User: The target is a DUF536 domain-containing protein from Enterococcus, possibly just one domain of it: MTEPDYKVQLSKIQDEQNSVKKELKSIEKQREDFFYLNQQEQRIYAELIATSDPEDRRFFQDKGEDSFFQSKRAQQQLEKNEEQLQRVKKELADSEEETYQLQRKSLLKKEED

The starting binder is an antibody Fv: VH: QVQLVQSGAEVKKPGESVKVSCKASGYFINFFDLHWVRQAPGQGLEWMGWISVLDDETQYNEKFKGRVTITADKSTSTAYMELSSLRSEDTAVYYCARGHNALGYWGQGTTVTVSS VL: DIQMTQSPSSLSASVGDRVTITCKASQNIDYFLAWYQQKPGKAPKLLISSTSRLQSGVPSRFSGSGSGTDFTLTISSLQPEDFATYFCQQSAYKPWTFGQGTKVEIK

A model of the two together, with the target as the first chain:
């Protein structure tokens, strides 16, 4: 390889950007699916509490609370993953801008020559 | 924010191999080229090679060609550099680093000592 | 391989001085030049990429200029925390290569 190819370098960064966008969409879908499933589970525990004998209601209340806690932990992990991918997205945008500016500087220098 | 954490120090004998790991936080390794750079005691920096993690493409400095192998495991966000047929002049601190036009993020370094 | 030659190899300066380090490439590398700071026992830290692009969190007293084969890192007002070794690096052609370093000592 004898000279930098700005077009190839930009294409590589853009491929990386597309991969990050795909992963962010996957996380959004996971959050939506998880939200729906959690709502269904909480409805089931509410129904079990309402229709069970008094001595069984505390068991279902405890299980519902445990489920809510676990769902909160899962949501927090998805939020952390999204935050990390947003940082990667920003870093890739910065790299793309840098490469565009390099291309522009190189073109302007050739015009002077 | 972004961390590259490398495996611990190694002491080796000539002719042996060493494999250094580099673990990236979160999703970062999947989207960036990863480079390996070494620094012998009191010396400058020497680029060993890189891997395009997205494409699984590698390129090595010809000085090390045949002795260096760079790999990545996307599922664990970990890259590896293996240097075989070690010699005393391979004694150095080995760094993993990443970036597109320059190396913006560096691991803490792994000291490899090769002595008889 | 492209050779990167830094000048000077070392220097001593007082707090507040303007410090200039030069880097010469053995062939045209366009603007693909980075500057790093390294303190003893630590990994290098990127200061400037693409000749003059200051990295986030790097003080504005650091600046870079040049093109082609001749490049300059300038510290406009040297601070005590700037005691370190500075390296230039070209990323135009593989293998990527580094200058031999410039050690900056504070008087």
């Amino acid at each position: 390889m004898t000279e930098p190819d700005y077009k190839v370098q930009l294409s590589k960064i853009q491929d990386e950007q597309n991969s990050v966008k795909k992963e962010l969409k996957s996380i959004e879908k996971q959050r939506e699916d998880f939200f729906y499933l959690n709502q269904q589970e909480q409805r089931i525990y509410a129904e079990l509490i309402a229709t069970s004998d008094p001595e069984d209601r505390r068991f279902f209340q405890d299980k519902g609370e445990d489920s809510f806690f676990q769902s909160k932990r899962a949501q927090q992990q998805l939020e952390k993953n999204e935050e990390q991918l947003q940082r990667v997205k920003k870093e890739l945008a910065d790299s793309e801008e840098e490469t565009y500016q390099l291309q522009r500087k190189s073109l302007l220098k050739k015009e002077e020559d | 924010q972004v961390q590259l954490v490398q495996s611990g120090a190694e002491v080796k004998k000539p002719g042996e191999s060493v494999k250094v790991s580099c673990k990236a936080s979160g999703y970062f390794i999947n989207f960036f080229d990863l480079h390996w750079v070494r620094q012998a005691p009191g010396q400058g920096l020497e680029w060993m090679g890189w891997i395009s993690v997205l494409d699984d493409e590698t390129q090595y400095n010809e000085k090390f060609k045949g002795r260096v192998t760079i790999t990545a495991d996307k599922s664990t966000s970990t890259a590896y550099m293996e240097l075989s047929s070690l010699r005393s002049e391979d004694t150095a601190v080995y760094y993993c680093a990443r970036g597109h036009n320059a190396l913006g993020y560096w691991g803490q370094g792994t000291t490899v000592t090769v002595s008889s | 391989d492209i050779q990167m030659t830094q000048s000077p190899s070392s220097l001593s300066a007082s707090v507040g001085d303007r410090v200039t380090i030069t880097c010469k490439a053995s062939q045209n590398i366009d603007y693909f030049l980075a500057w790093y700071q390294q303190k003893p026992g630590k990994a290098p830290k990127l200061l400037i990429s693409s000749t003059s692009r200051l990295q986030s969190g790097v003080p504005s007293r650091f600046s870079g200029s040049g093109s082609g084969t001749d490049f300059t890192l300038t510290i406009s007002s040297l601070q005590p925390e700037d005691f370190a070794t500075y390296f230039c690096q070209q990323s135009a052609y593989k293998p990527w290569t580094f200058g031999q370093g410039t050690k900056v000592e504070i008087k």

Where does it sit?

Advisor: On two helical stretches, roughly Tyr6 to Glu23 and Asn81 to Lys109, and on the N-terminal loop. Every structure and binding effect here is computed, not measured. Binder residues are marked HC (heavy chain) or LC (light chain) and numbered sequentially along each chain; unmarked residues are the target's. The baseline is the best design so far.

User: LC Asp30 hydrogen-bonds to Tyr6 and Ser106. How would affinity compare with LC D30Y?

Advisor: Predicted affinity is higher, so this becomes the baseline. The tyrosine trades those bonds for packing against Pro4 and Ser106, suggesting that a ring suits the surface beside the proline.

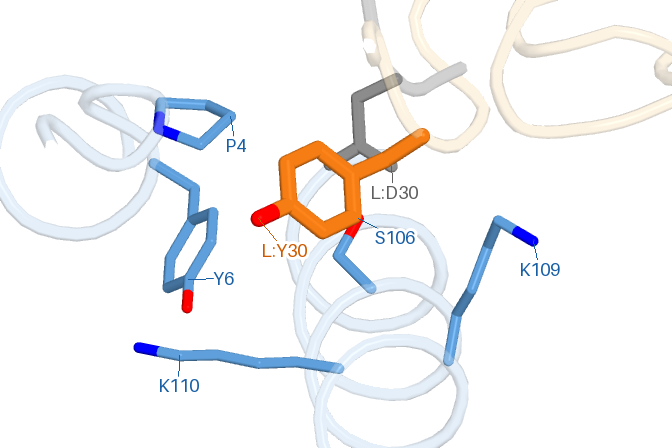
LC D30Y near Pro4, Tyr6 and Ser106, with old side chains gray, new ones orange and target residues blue. The close-ups each come from a single predicted structure, whose polar contacts are dashed; only those that persist from model to model count as bonds in the text.

User: Predict how LC Y30W, replacing that ring on Pro4 and Ser106, affects complex formation.

Advisor: It is predicted to be strongly disfavoured, with no reliable placement on the target. Tryptophan may be too bulky here. The tyrosine stays.

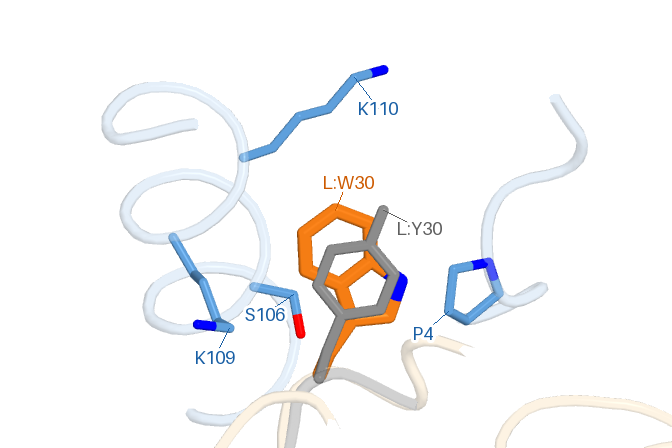
LC Y30W overlaid on the earlier pose, near Pro4 and Ser106.

User: HC Phe31 touches Glu16, Ser19, Val20, Leu85 and Val88; LC Tyr31, Lys105 and Lys109; LC Phe32, Pro4, Tyr6 and Leu102. Do HC F31Y, LC Y31D and LC F32N together weaken or strengthen binding?

Advisor: They strengthen predicted binding, and all join the baseline. HC Tyr31 keeps most of the old packing, LC Asp31 forms a salt bridge with Lys109, and LC Asn32 hydrogen-bonds to Tyr6. These polar pairings plausibly help, though no single edit can be credited.

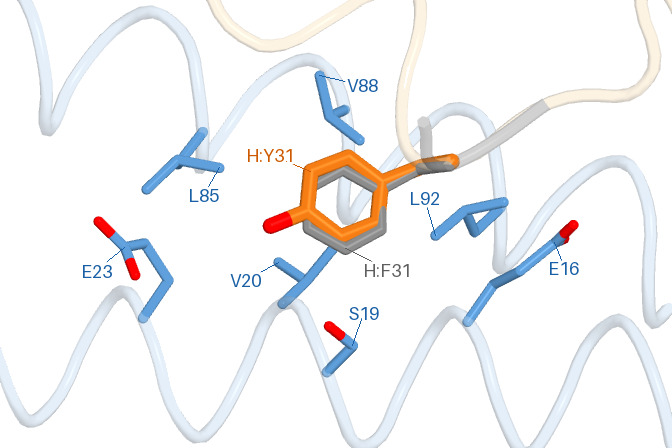
HC F31Y near Ser19, Val20, Leu85 and Val88.

User: LC Ser50 hydrogen-bonds to Glu98 and touches Leu102. LC Tyr93 lies along Met1 to Pro4, bonding to Thr2's backbone. Does LC S50N with LC Y93L lose affinity?

Advisor: Yes, the predicted loss is large, and the pair is dropped. No dependable pose emerges. Asparagine could crowd Glu98, while leucine lacks tyrosine's ring and hydroxyl.

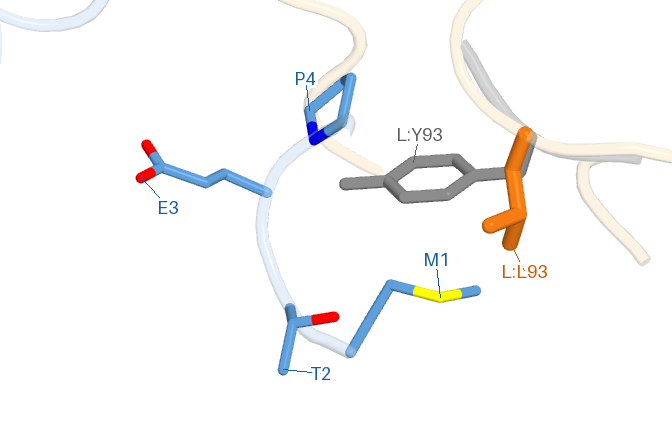
LC Y93L overlaid on the earlier pose, beside Met1 to Pro4.

User: HC Ser52 grazes Lys12, LC Asp31 pairs with Lys109, and LC Ser52 grazes Lys105. Classify HC S52N, LC D31K and LC S52D together.

Advisor: Strongly affinity-reducing in the prediction, so the baseline holds. The binder's position becomes uncertain. A lysine facing Lys109 could turn attraction into repulsion, but the other edits may contribute.

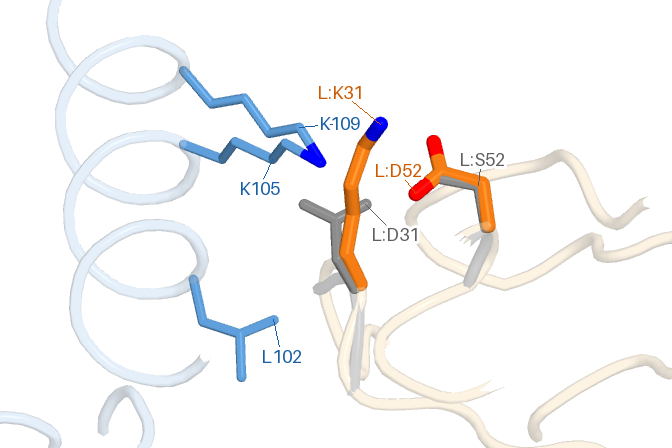
LC D31K and LC S52D overlaid on the earlier pose, near Lys105 and Lys109.

User: HC His100 packs against Ile13 and hydrogen-bonds to Glu16, Ser95 and, through backbone, Gln9. Is HC H100K likely to hurt?

Advisor: No, the predicted interaction stays about the same, and the histidine remains. Lysine still touches Ile13 and Ser95 and gains a salt bridge with Glu16, perhaps offset by its closeness to the positive Lys12.

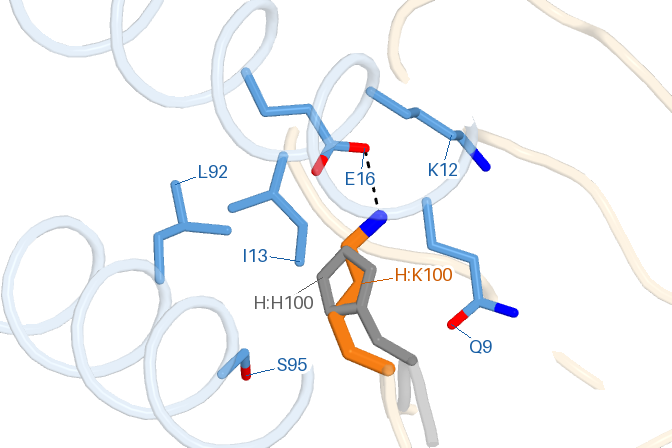
HC H100K near Lys12, Ile13, Glu16 and Ser95.

User: HC Tyr27 rests on Glu23, Asn81 and Leu85; HC Tyr31 on Ser19, Val20, Leu85 and Val88; and LC Asp31 pairs with Lys109. Imagine HC Y27F, HC Y31V and LC D31L together. How does affinity compare?

Advisor: It is predicted to be far lower, so none is kept. HC Phe27 only brushes Val88, HC Val31 touches Glu16, Val20 and Leu92, and LC Leu31 meets Lys105. Losing both the Leu85 packing and the salt bridge may explain it.

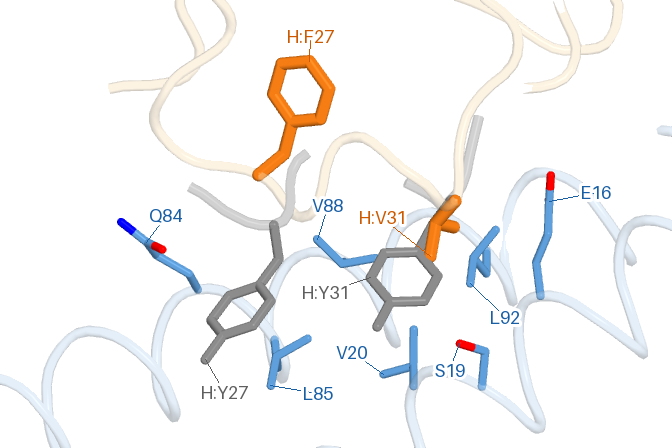
HC Y31V and HC Y27F near Val20, Leu85 and Val88.

User: HC Tyr105 skims Glu91, LC Asn32 hydrogen-bonds to Tyr6, and LC Ala92 skims Pro4. What do HC Y105F, LC N32M and LC A92V do to complex formation?

Advisor: They are predicted to disfavour it and are set aside. The new residues pack against Glu91, Leu102 and Pro4, respectively. That apparently fails to repay losing the Tyr6 bond, HC His100's bond to Gln9 and LC Tyr93's contact with Pro4.

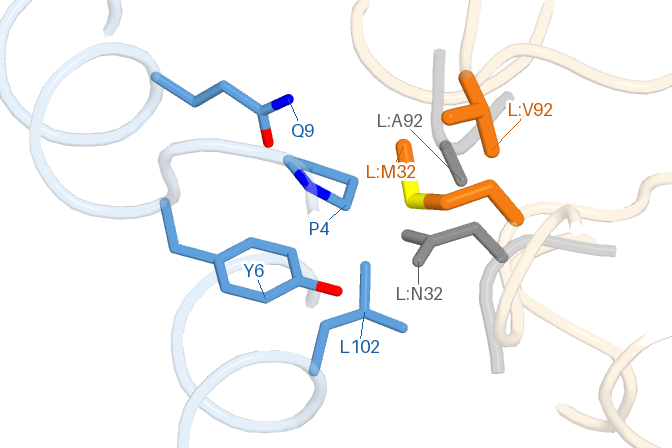
LC N32M and LC A92V near Pro4, Tyr6 and Leu102.

User: HC Phe32 covers Val88, Glu91 and Leu92, and HC Leu54 touches Asp15 and Glu16. Do HC F32D and HC L54K strengthen or weaken binding?

Advisor: They greatly weaken modelled binding, leaving the baseline unchanged. Neither new residue keeps a stable contact, and the binder shifts. Aspartate probably suits a greasy patch beside Glu91 poorly, though the lysine may share the blame.

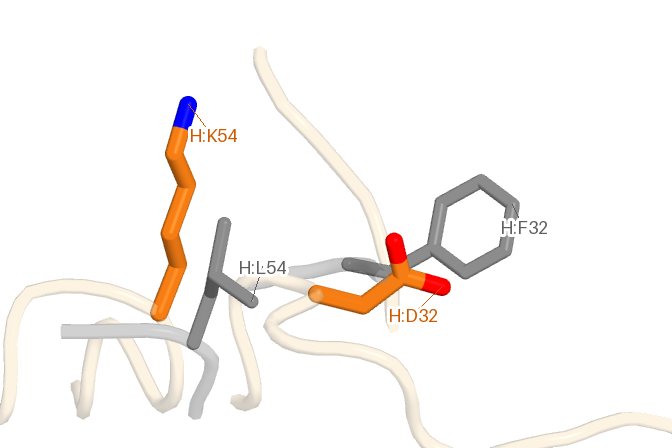
HC F32D and HC L54K, with the old binder overlaid on the new pose.

User: HC His100 contacts Gln9, Ile13, Glu16 and Ser95; LC Gln27, Met1; and LC Ser50, Glu98 and Leu102. Is affinity lost with HC H100R, LC Q27F and LC S50N?

Advisor: Yes, heavily by the prediction, and the variant is discarded. It has no trustworthy pose. LC S50N appears in an earlier setback too, making it a suspect, though it is not isolated.

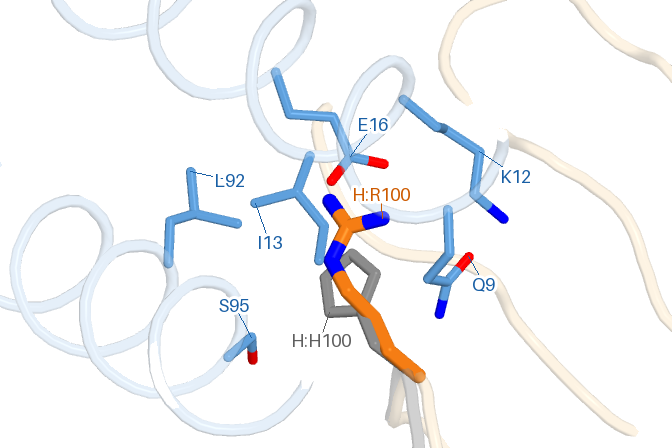
HC H100R overlaid on the earlier pose, near Lys12, Ile13 and Glu16.

User: How would you classify LC Y93R, replacing the tyrosine along Met1 to Pro4?

Advisor: As sharply affinity-reducing in the model, so the tyrosine stays. This edit alone leaves the docking uncertain. Despite nearby Glu3, the loop seems to need a flat ring more than a positive charge.

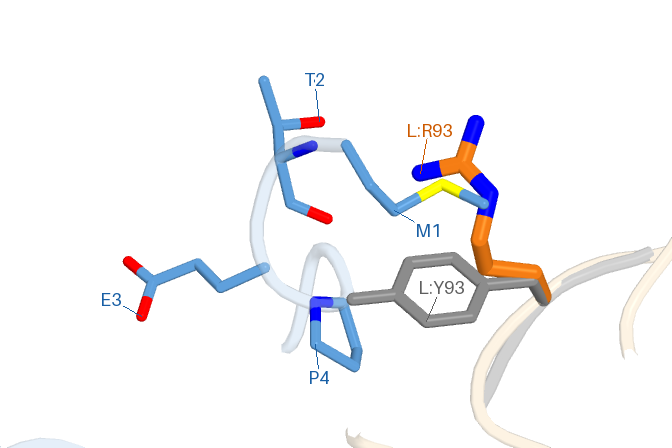
LC Y93R overlaid on the earlier pose, beside Met1 to Pro4.

User: Would HC H100Y hurt, given the histidine's contacts with Gln9, Ile13, Glu16 and Ser95?

Advisor: No, predicted binding is roughly unchanged, and the baseline stands. Tyrosine packs against Gln9, Lys12, Ile13 and Glu16, hydrogen-bonding to the last. Like histidine and lysine, it touches Ile13 while giving Glu16 a polar partner, which may be what matters.

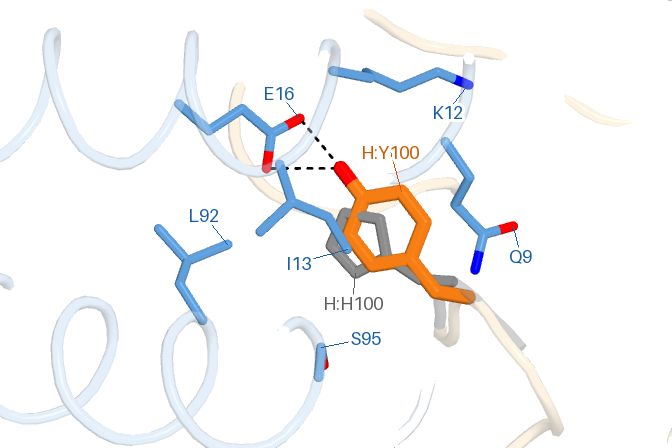
HC H100Y near Gln9, Lys12, Ile13 and Glu16.

User: HC Asn30 has no lasting target contact, and HC Asp55 just reaches Lys12. How does affinity compare with HC N30K and HC D55S?

Advisor: Predicted affinity is higher, and both enter the baseline. Neither new residue holds onto the target, so contacts don't explain it. A more positive binder might suit the acidic residues nearby.

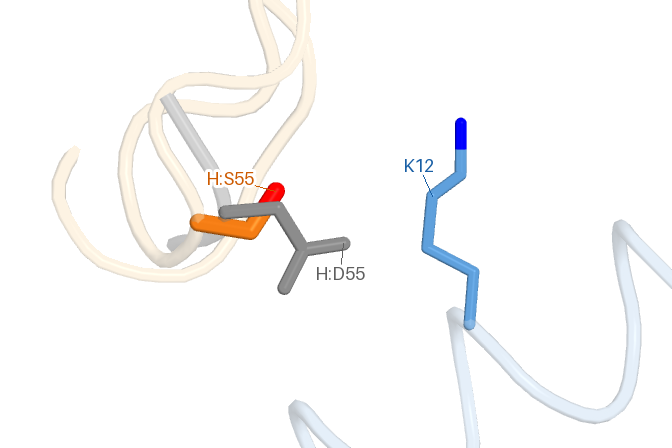
HC D55S near Lys12.

User: HC Asp33 forms a salt bridge with Lys12 close to Glu16, LC Ser49 hydrogen-bonds to Glu98, and LC Tyr93 lines the N-terminal loop. Predict complex formation with HC D33N, LC S49P and LC Y93P.

Advisor: It is predicted to be heavily disfavoured, so none carries forward. HC Asn33 and LC Pro49 merely graze Glu16 and Glu98, and LC Pro93 touches only Thr2. Each edit removes a polar link, and any could matter.

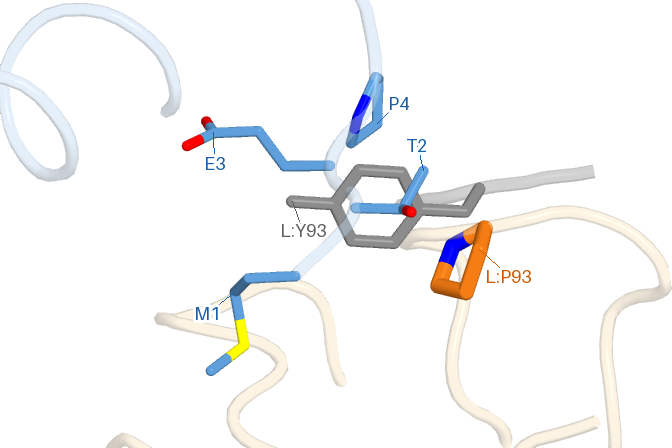
LC Y93P beside Met1 to Pro4.

User: HC Tyr31 packs against Ser19, Val20, Leu85 and Val88. Does HC Y31N weaken or strengthen binding?

Advisor: It weakens predicted binding, and the tyrosine is retained. Asparagine keeps Val20 and Val88 and hydrogen-bonds to Glu23, but misses Ser19 and Leu85, while HC Tyr27 loses Glu23 and Asn81. A ring probably spans this surface better.

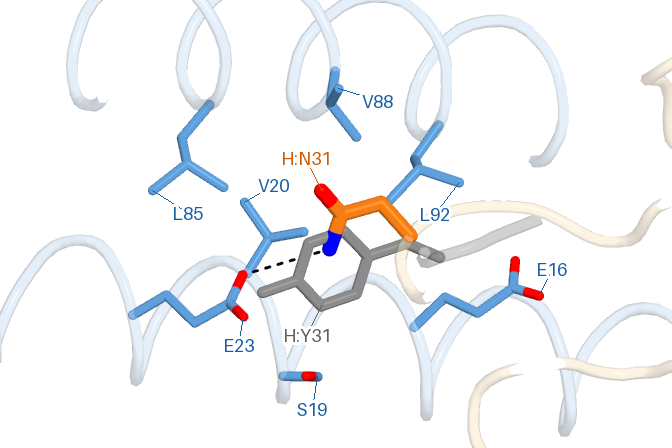
HC Y31N near Val20, Glu23, Leu85 and Val88.

User: HC Tyr27 hydrogen-bonds to Glu23 and touches Asn81 and Leu85, while LC Tyr93 covers Met1 to Pro4. Do HC Y27L and LC Y93Q cost affinity?

Advisor: Yes, predicted affinity falls, and neither is adopted. The leucine only skims Gln84 and Leu85, and the glutamine Thr2. Both probably lack tyrosine's combination of broad packing and hydrogen bonding.

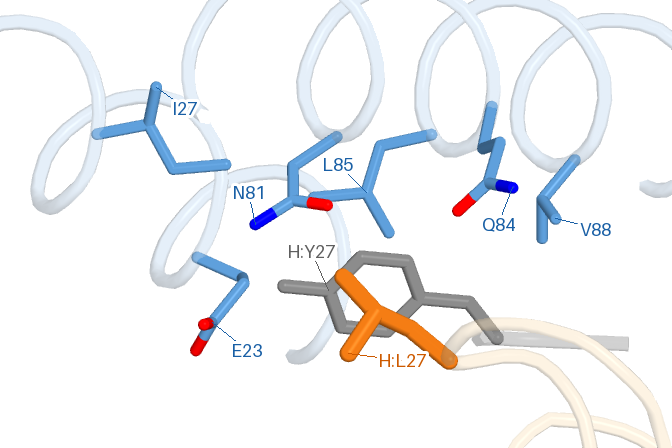
HC Y27L near Glu23, Asn81, Gln84 and Leu85.

User: Which design is best overall, and what does this target want?

Advisor: The best carries HC N30K, F31Y and D55S with LC D30Y, Y31D and F32N, and is predicted to bind far better than the start: VH: QVQLVQSGAEVKKPGESVKVSCKASGYFIKYFDLHWVRQAPGQGLEWMGWISVLSDETQYNEKFKGRVTITADKSTSTAYMELSSLRSEDTAVYYCARGHNALGYWGQGTTVTVSS VL: DIQMTQSPSSLSASVGDRVTITCKASQNIYDNLAWYQQKPGKAPKLLISSTSRLQSGVPSRFSGSGSGTDFTLTISSLQPEDFATYFCQQSAYKPWTFGQGTKVEIK

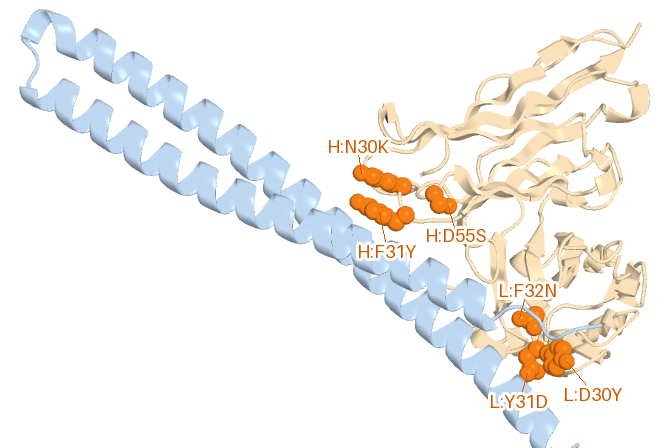
The final complex, with the target pale blue, the binder pale orange and changed side chains as orange spheres.

The predictions favor aromatic packing in two places. HC Tyr27, HC Tyr31 and HC Phe32 cover the helical patch around Val20, Leu85, Val88 and Leu92, while LC Tyr30 and LC Tyr93 hold the N-terminal loop. The evidence is clearest at HC 31, LC 30 and LC 93, where single edits isolate the effect.

Polar partners complete the modelled interface: HC Asp33 for Lys12, HC Arg98 for Glu91, LC Asn32 for Tyr6, and small serines at LC 49 and 50 for Glu98. HC 100 accepts histidine, lysine or tyrosine, each reaching Ile13 and Glu16.

The predictions argue against tryptophan at LC 30, arginine at LC 93 and asparagine at HC 31. Less directly, they caution against charge at HC 32, a positive residue facing Lys109, and enlarging LC Ser50.